Mutations in a minibinder modelled against a nucleotidyltransferase domain protein

The starting design is an 82-residue helical minibinder that sits against a polymerase beta nucleotidyltransferase domain-containing protein from the Bacteroidota/Chlorobiota group. Every structure and effect described here is predicted, and none is measured.

Target sequence: MRKNNKIKTLGIDDFKLVAKIKKILNSQFKNSVEDIYCYGSRISKNNKDSDFDLVLVTTKNLDWKKEYQYSKIIIDLGIENNIVFDPQFISKADLKKFTFHPYIQEVISTGQVI

Starting binder sequence: MSEEFRKLSPRLKLQVLAYRRPEFKAGRKLLRRRIIETSSERVVRELFELAEKLDRELAKAVSVEEAERVAEEFVRELKRIQ

The two are predicted to dock like this:
């Protein structure tokens, strides 16, 4: 009897979708996404009604137009799967430079990385 | 403290604000949702212009308080675009 397997499958399906997002973005934008932090109340409270908050760590800073292009792909895929993603972006350089900033520490310490 | 905030990129400043206050998170999400969903070329152009203005104003903000005032104006302007 694998009761935990069904619960893990629901959470695992969410993380599998984020891994798929990472692959799609890296295929379309040439390996531009290094990590995705999954955080917020969907993760910490297991609240499926809340947004699925993501912080994508990118190799270079993205301007608004690039952020919009990435976000549209993420959000469209979320719609297909009945998930409301809320993506945000930070460059690897900024993540390293501001690693001790309280906001960055919260994302890193409470998030699950893919 | 204000010097460290000053050096954040405009997008990171917005992330810090959105983390602090739900209304700024909601405003950012509304802007993005409207850009994605709106078919009017004029409205999409106005929404992109607002986003670019937000970047420029946040780039100048040296403190969280200054950036909060910028974000409050952004939310008001967003609600006026129809």
């Amino acid at each position: 009897m694998r009761k935990n397997n069904k619960i893990k499958t629901l959470g695992i399906d969410d993380f599998k979708l984020v891994a798929k997002i990472k692959k799609i973005l890296n295929s379309q934008f040439k390996n531009s996404v290094e990590d995705i932090y999954c955080y917020g109340s969907r993760i910490s409270k297991n609240n499926k009604d809340s947004d699925f908050d993501l912080v994508l760590v990118t190799t270079k800073n993205l301007d608004w137009k690039k952020e919009y292009q990435y976000s549209k792909i993420i959000i469209d895929l979320g719609i297909e799967n009945n998930i409301v993603f809320d993506p945000q972006f930070i460059s690897k350089a900024d993540l390293k430079k501001f690693t001790f900033h309280p906001y960055i520490q919260e994302v890193i310490s409470t998030g699950q990385v893919i | 403290m204000s010097e460290e905030f000053r050096k954040l990129s405009p997008r990171l400043k917005l992330q810090v604000l959105a983390y602090r206050r739900p209304e700024f998170k909601a405003g950012r999400k509304l802007l993005r949702r409207r850009i994605i969903e709106t078919s009017s070329e004029r409205v999409v152009r106005e929404l992109f212009e607002l986003a670019e203005k937000l970047d420029r104003e946040l780039a100048k903000a040296v403190s969280v308080e200054e950036a909060e005032r910028v974000a409050e104006e952004f939310v008001r302007e967003l609600k006026r675009i129809q």

The binder's second helix lies across target Ile90, Phe98, His101 and Tyr103. Its third helix faces the acidic Asp51, Asp53 and Asp86 and continues toward Tyr68 and Ile75, while its fourth meets Trp64. Each design is made from, and compared with, the best so far, called the baseline. Mutated residues are always the binder's, and the partners they touch are the target's.

Design 1 combines Ser9→Asn, Arg32→Met, Glu52→Leu and Asp55→Leu. Arg32 forms a salt bridge with Asp86 and a hydrogen bond to the Pro87 backbone, Asp55 hydrogen-bonds to Trp64, and the other two only graze the target. Upon these mutations, the complex is predicted to form far less readily. The binder finds no reliable placement. Losing the polar contacts of Arg32 may contribute, but no single mutation can be blamed.

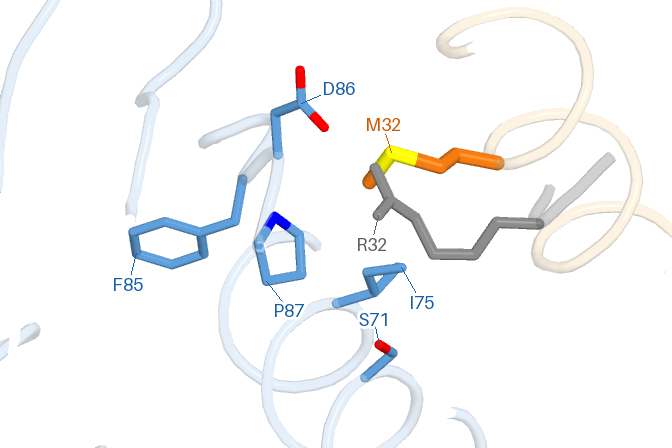
Arg32→Met near target Ile75, Asp86 and Pro87, with the old side chain gray, the new one orange and target residues blue. Each close-up shows one of several predicted models, with close polar atoms joined by dashes; a bond that most other predictions lack is treated as absent in the text.

Design 2 introduces Ile36→Phe in the third helix, where isoleucine rests against Tyr68 and Ile75. In this variant, the modelled interaction is strengthened, and it becomes the baseline. Phe36 keeps both partners and adds Ser71 and Lys72, while binder Ser9 gains a hydrogen bond to Asp94. The ring plausibly covers this face of the target helix better than branched isoleucine does.

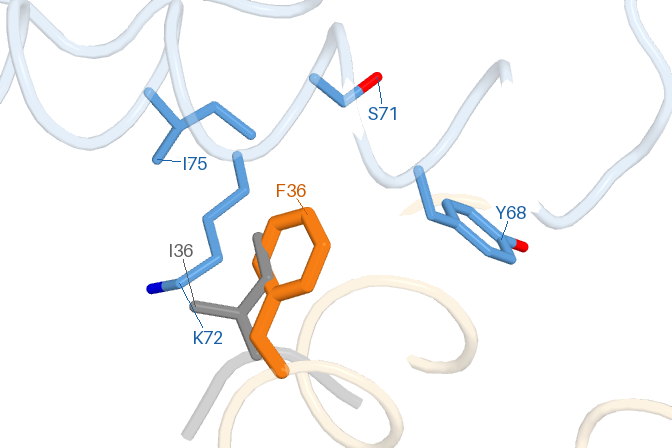
Ile36→Phe with target Tyr68, Ser71, Lys72 and Ile75.

Design 3 tests Arg11→Leu in the second helix. The arginine pairs with Glu67, lies against Trp64 and hydrogen-bonds to the Leu62 backbone. The predicted effect on binding is strongly unfavorable. Leu11 touches Gln88 instead, and binder Gln15 loses its hydrogen bond to the Phe89 backbone. The site appears to need a long, positive side chain that can reach Glu67.

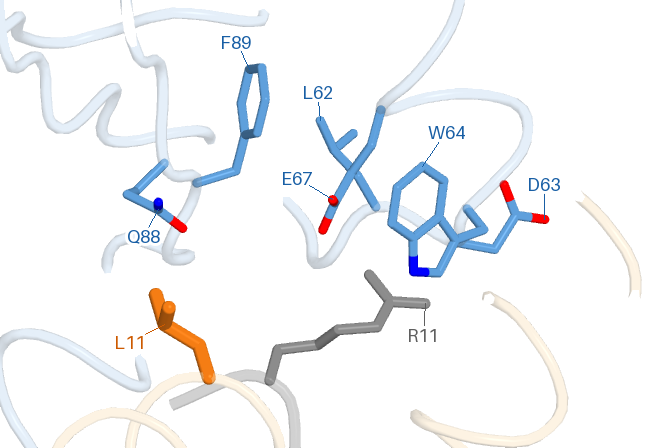
Arg11→Leu with target Leu62, Trp64, Glu67 and Gln88.

Design 4 makes Leu8→Met in the loop before the second helix, where leucine contacts Phe98 and His101. Upon this mutation, the complex is expected to form about as readily, and the baseline stands. Methionine keeps both partners, as suits a nonpolar residue of similar size. The hydrogen bond from binder Ser9 to Asp94 disappears without evident net cost.

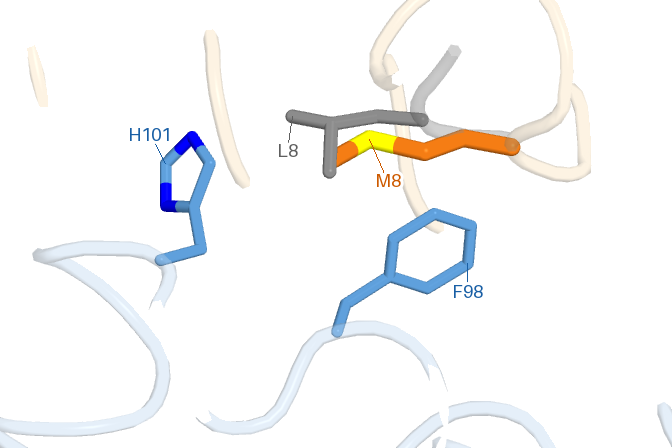
Leu8→Met with target Phe98 and His101.

Design 5 replaces that hydrogen-bonding loop serine, next to Asp94, through Ser9→Asp. In this variant, the predicted interaction is greatly weakened, and the binder has no dependable position. Since design 4 tolerates losing the bond, repulsion between the new carboxylate and Asp94 is the likelier cause.

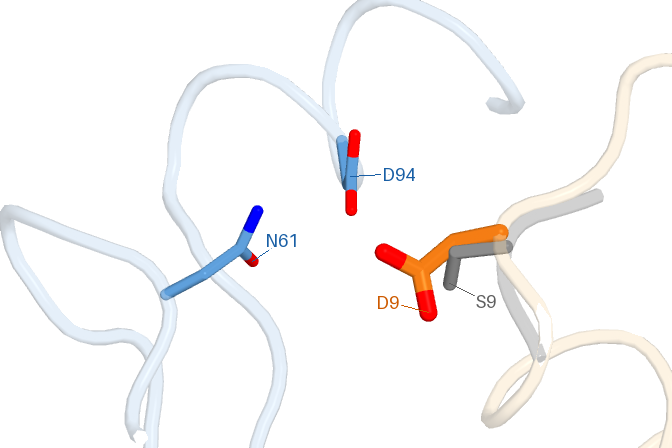
Ser9→Asp with target Asn61 and Asp94.

Design 6 returns to the leucine touching Phe98 and His101 with Leu8→Tyr. The computed effect on binding is strongly unfavorable. Tyr8 keeps both partners, and the contacts lost elsewhere match those lost with methionine, so contacts do not explain the result. A bulky, rigid ring may simply fit this loop poorly.

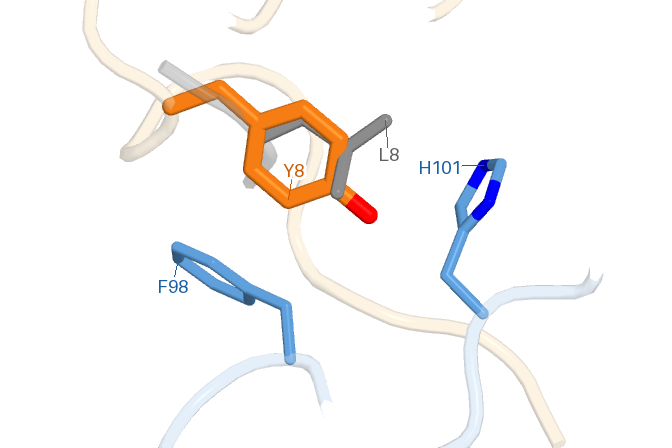
Leu8→Tyr with target Phe98 and His101.

Design 7 introduces Arg28→Tyr in the third helix, where arginine forms a salt bridge with Asp86 and a hydrogen bond to Gln88. Upon this mutation, the complex is predicted to form much less readily. The binder shifts, and Tyr28 meets Trp64 and hydrogen-bonds to Glu67. The positive charge probably helps hold the helix in register over Asp86.

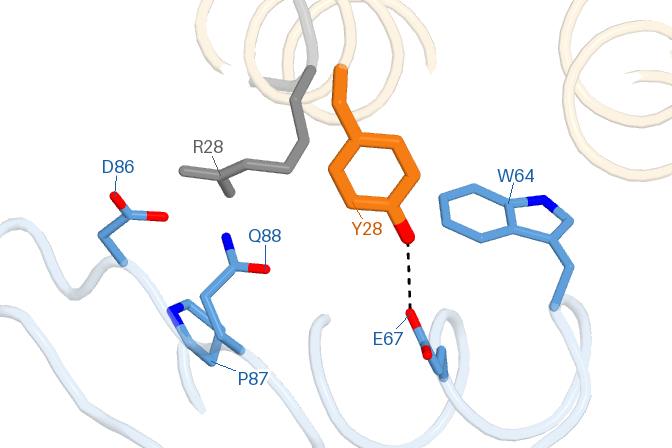
Arg28→Tyr with target Trp64, Glu67, Asp86 and Gln88.

Design 8 tests Tyr19→Arg in the second helix. The tyrosine leans on Tyr103 and hydrogen-bonds to Glu106. In this variant, the modelled interaction is roughly preserved, and the baseline is unchanged. Arg19 gives up Tyr103 but forms a salt bridge with Glu106, apparently an even trade.

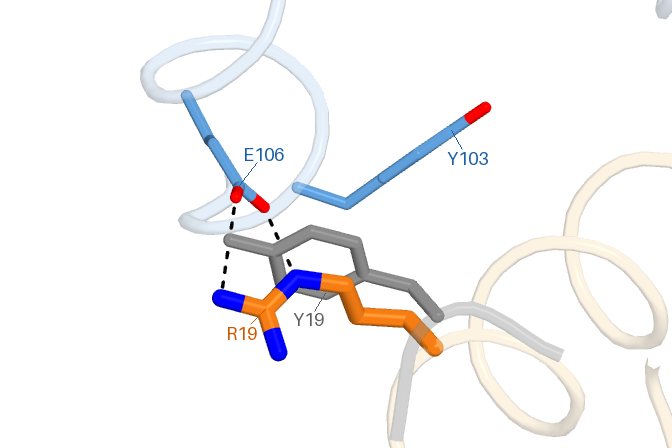
Tyr19→Arg with target Tyr103 and Glu106.

Design 9 combines Leu8→Met and Ser9→Pro in the loop with Phe48→Glu and Glu52→Asp in the fourth helix. Leu8 contacts Phe98 and His101, Ser9 hydrogen-bonds to Asp94, Phe48 lies against Trp64, Lys65 and Tyr68, and Glu52 brushes Trp64. The predicted effect on binding is favorable, and all four mutations enter the baseline. Met8 keeps its partners, Pro9 rests on Asp94, Glu48 retains only Trp64, and Asp52 hydrogen-bonds to Trp64. Proline may stiffen the loop and the shorter acid may suit the indole NH, but neither is tested separately. Met8 alone is neutral in design 4.

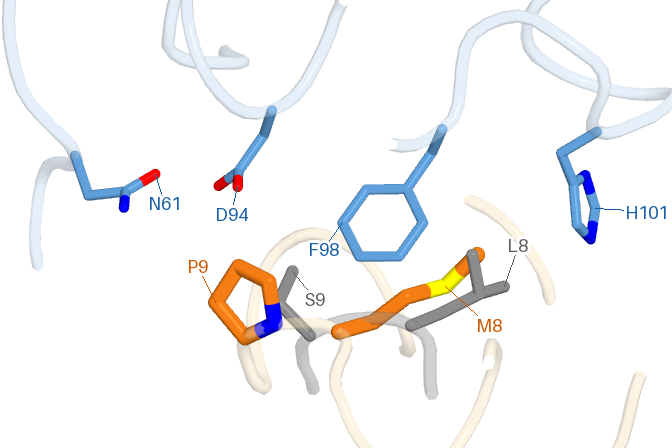
Leu8→Met and Ser9→Pro with target Asp94, Phe98 and His101.

Design 10 makes Lys25→Met in the third helix, where lysine pairs with Asp53. Upon this mutation, the complex is expected to form far less readily. Met25 only skims Gln88, and binder Leu12 loses Ile90. Because methionine is similar in length but neutral, the missing charge is the probable cause.

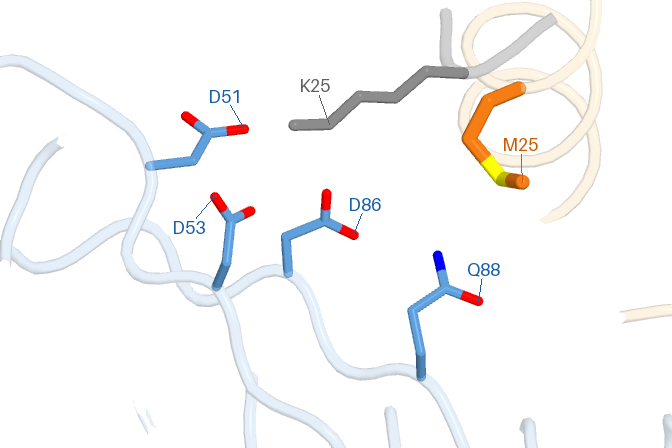
Lys25→Met with target Asp51, Asp53, Asp86 and Gln88.

Design 11 introduces Phe36→Leu, at a ring that now touches Tyr68, Ser71 and Lys72. In this variant, the predicted interaction is essentially preserved, and the baseline keeps phenylalanine. Leu36 retains only Lys72, while binder Arg32 regains side-chain contact with Pro87. An aromatic ring thus seems dispensable in this background, and wider coverage may not fully explain design 2.

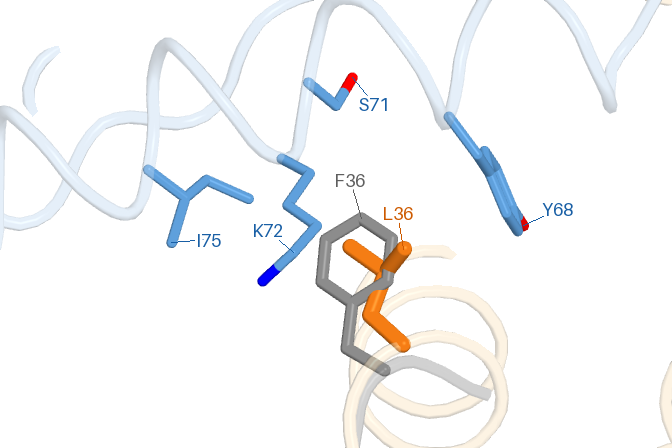
Phe36→Leu with target Tyr68, Ser71, Lys72 and Ile75.

Design 12 combines Glu4→Thr, Arg11→Phe, Gln15→Lys and Leu31→Trp. Glu4 touches Phe98, Arg11 pairs with Glu67, Gln15 hydrogen-bonds to Tyr103 and the Phe89 backbone, and Leu31 grazes Tyr68. The computed effect on binding is strongly unfavorable. Phe11 lies toward Ile90 and Tyr103, Lys15 makes neither hydrogen bond, and Thr4 and Trp31 have little or no target contact. Losing the Glu67 salt bridge echoes design 3, though the other mutations may share responsibility.

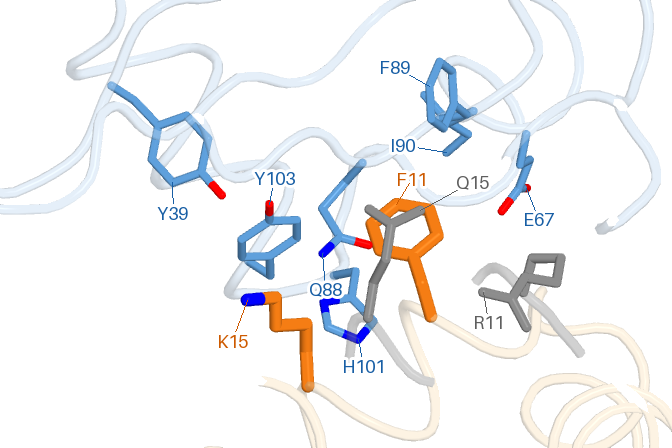
Arg11→Phe and Gln15→Lys with target Glu67, Phe89, Ile90 and Tyr103.

Design 13 combines Glu4→Lys, Met8→Arg, Phe36→Trp and Asp55→Ser. Glu4 and Met8 both touch Phe98, Phe36 covers Tyr68, Ser71 and Lys72, and Asp55 is at the fringe of Trp64. Upon these mutations, the complex is predicted to form much less readily. No trustworthy arrangement emerges. Positive charge beside Phe98 or excess bulk at position 36 could contribute, but the causes cannot be separated.

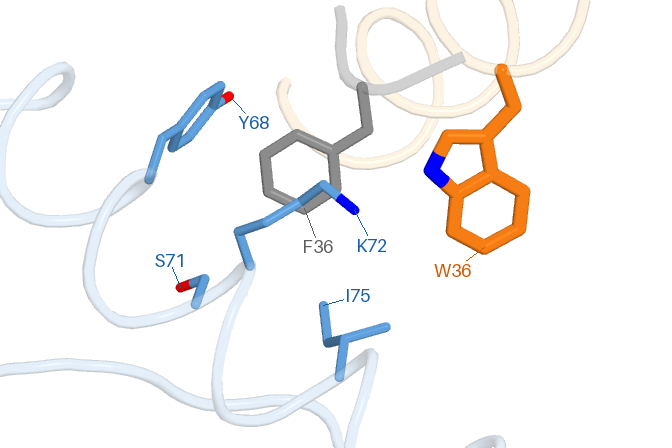
Phe36→Trp laid onto the baseline pose, with target Tyr68, Ser71, Lys72 and Ile75.

Design 14 tests Met8→Val, where methionine contacts Phe98 and His101. In this variant, the modelled interaction is largely preserved, and Met8 stays in the baseline. Val8 keeps only Phe98, which binder Pro9 now also touches. A modest nonpolar side chain seems sufficient here.

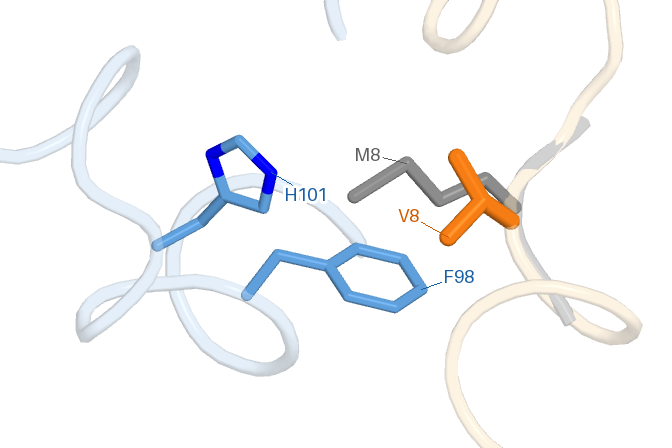
Met8→Val with target Phe98 and His101.

Design 15 combines Leu12→Tyr, Arg28→His, Lys29→Glu and Arg32→Asp. Leu12 nestles among Ile90, Phe98 and Tyr103, both arginines pair with Asp86, and Lys29 pairs with Asp51. The predicted effect on binding is strongly unfavorable, and the binder cannot be placed with confidence. Acids facing the target's aspartates probably repel them, and tyrosine may crowd the leucine's site, although neither effect is isolated.

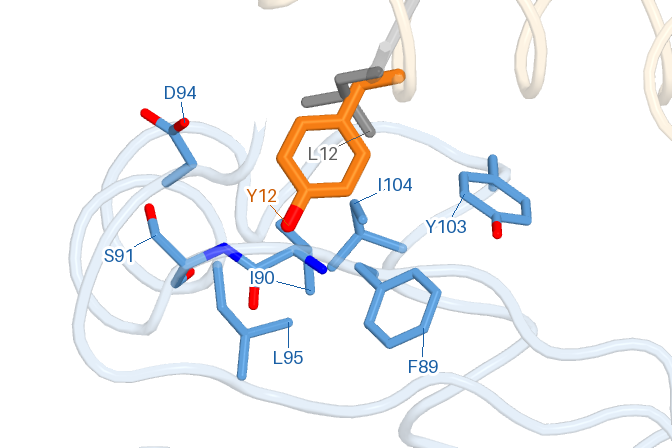
Leu12→Tyr laid onto the baseline pose, with target Ile90, Leu95, Tyr103 and Ile104.

Design 16 combines Lys13→Arg, Gln15→Arg, Lys25→Arg and Arg32→Gln. Lys13 has no lasting target contact, Gln15 hydrogen-bonds to Tyr103 and the Phe89 backbone, Lys25 pairs with Asp53, and Arg32 pairs with Asp86. Upon these mutations, the complex is expected to form far less readily. Arg13 and Arg25 stay clear of the target, Arg15 loses the bond to Tyr103, and Gln32 touches only Tyr68. The lost salt bridges are plausible causes, and positive charge at position 25 does not by itself secure the pairing with Asp53.

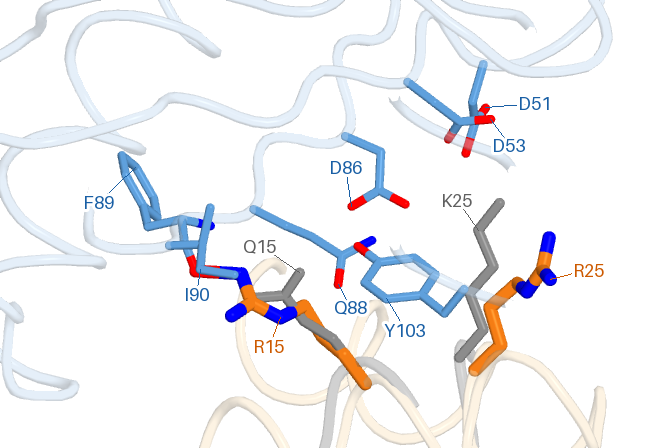
Gln15→Arg and Lys25→Arg with target Asp53, Gln88, Phe89 and Tyr103.

The best overall is design 9, carrying Leu8→Met, Ser9→Pro, Ile36→Phe, Phe48→Glu and Glu52→Asp. It is predicted to bind far better than the starting design, with a confidently modelled interface.

Final binder sequence: MSEEFRKMPPRLKLQVLAYRRPEFKAGRKLLRRRIFETSSERVVRELEELADKLDRELAKAVSVEEAERVAEEFVRELKRIQ

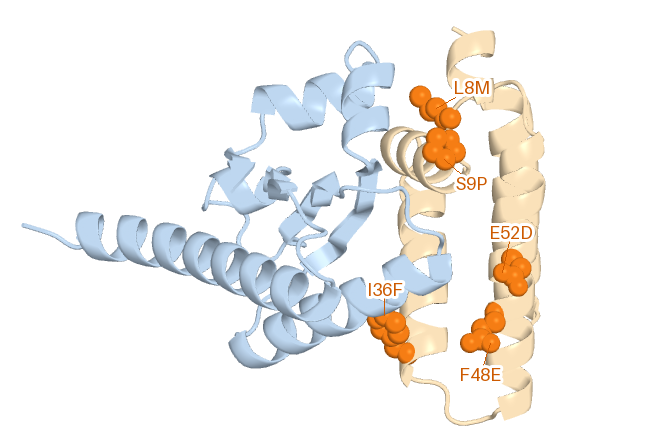
The final complex, with the target pale blue, the binder pale orange and side chains that differ from the start as orange spheres.

The predictions favor a binder that meets this target's acids with well-placed positive side chains. Single mutations most clearly support binder Arg11 opposite Glu67, Lys25 opposite Asp53 and Arg28 opposite Asp86. Lys29 and Arg32 extend this pattern, Leu12 occupies the nonpolar patch of Ile90, Phe98 and Tyr103, and Gln15 hydrogen-bonds to Tyr103 and the Phe89 backbone, although these four are altered only in combinations.

Around that core, the models favor valine, leucine or methionine at binder position 8, phenylalanine or leucine at 36, and tyrosine or arginine at 19. Pro9, Glu48 and Asp52 are supported only as a group. They disfavor replacing the core positive charges with neutral residues, placing an acid at position 9 beside target Asp94, and putting tyrosine at position 8.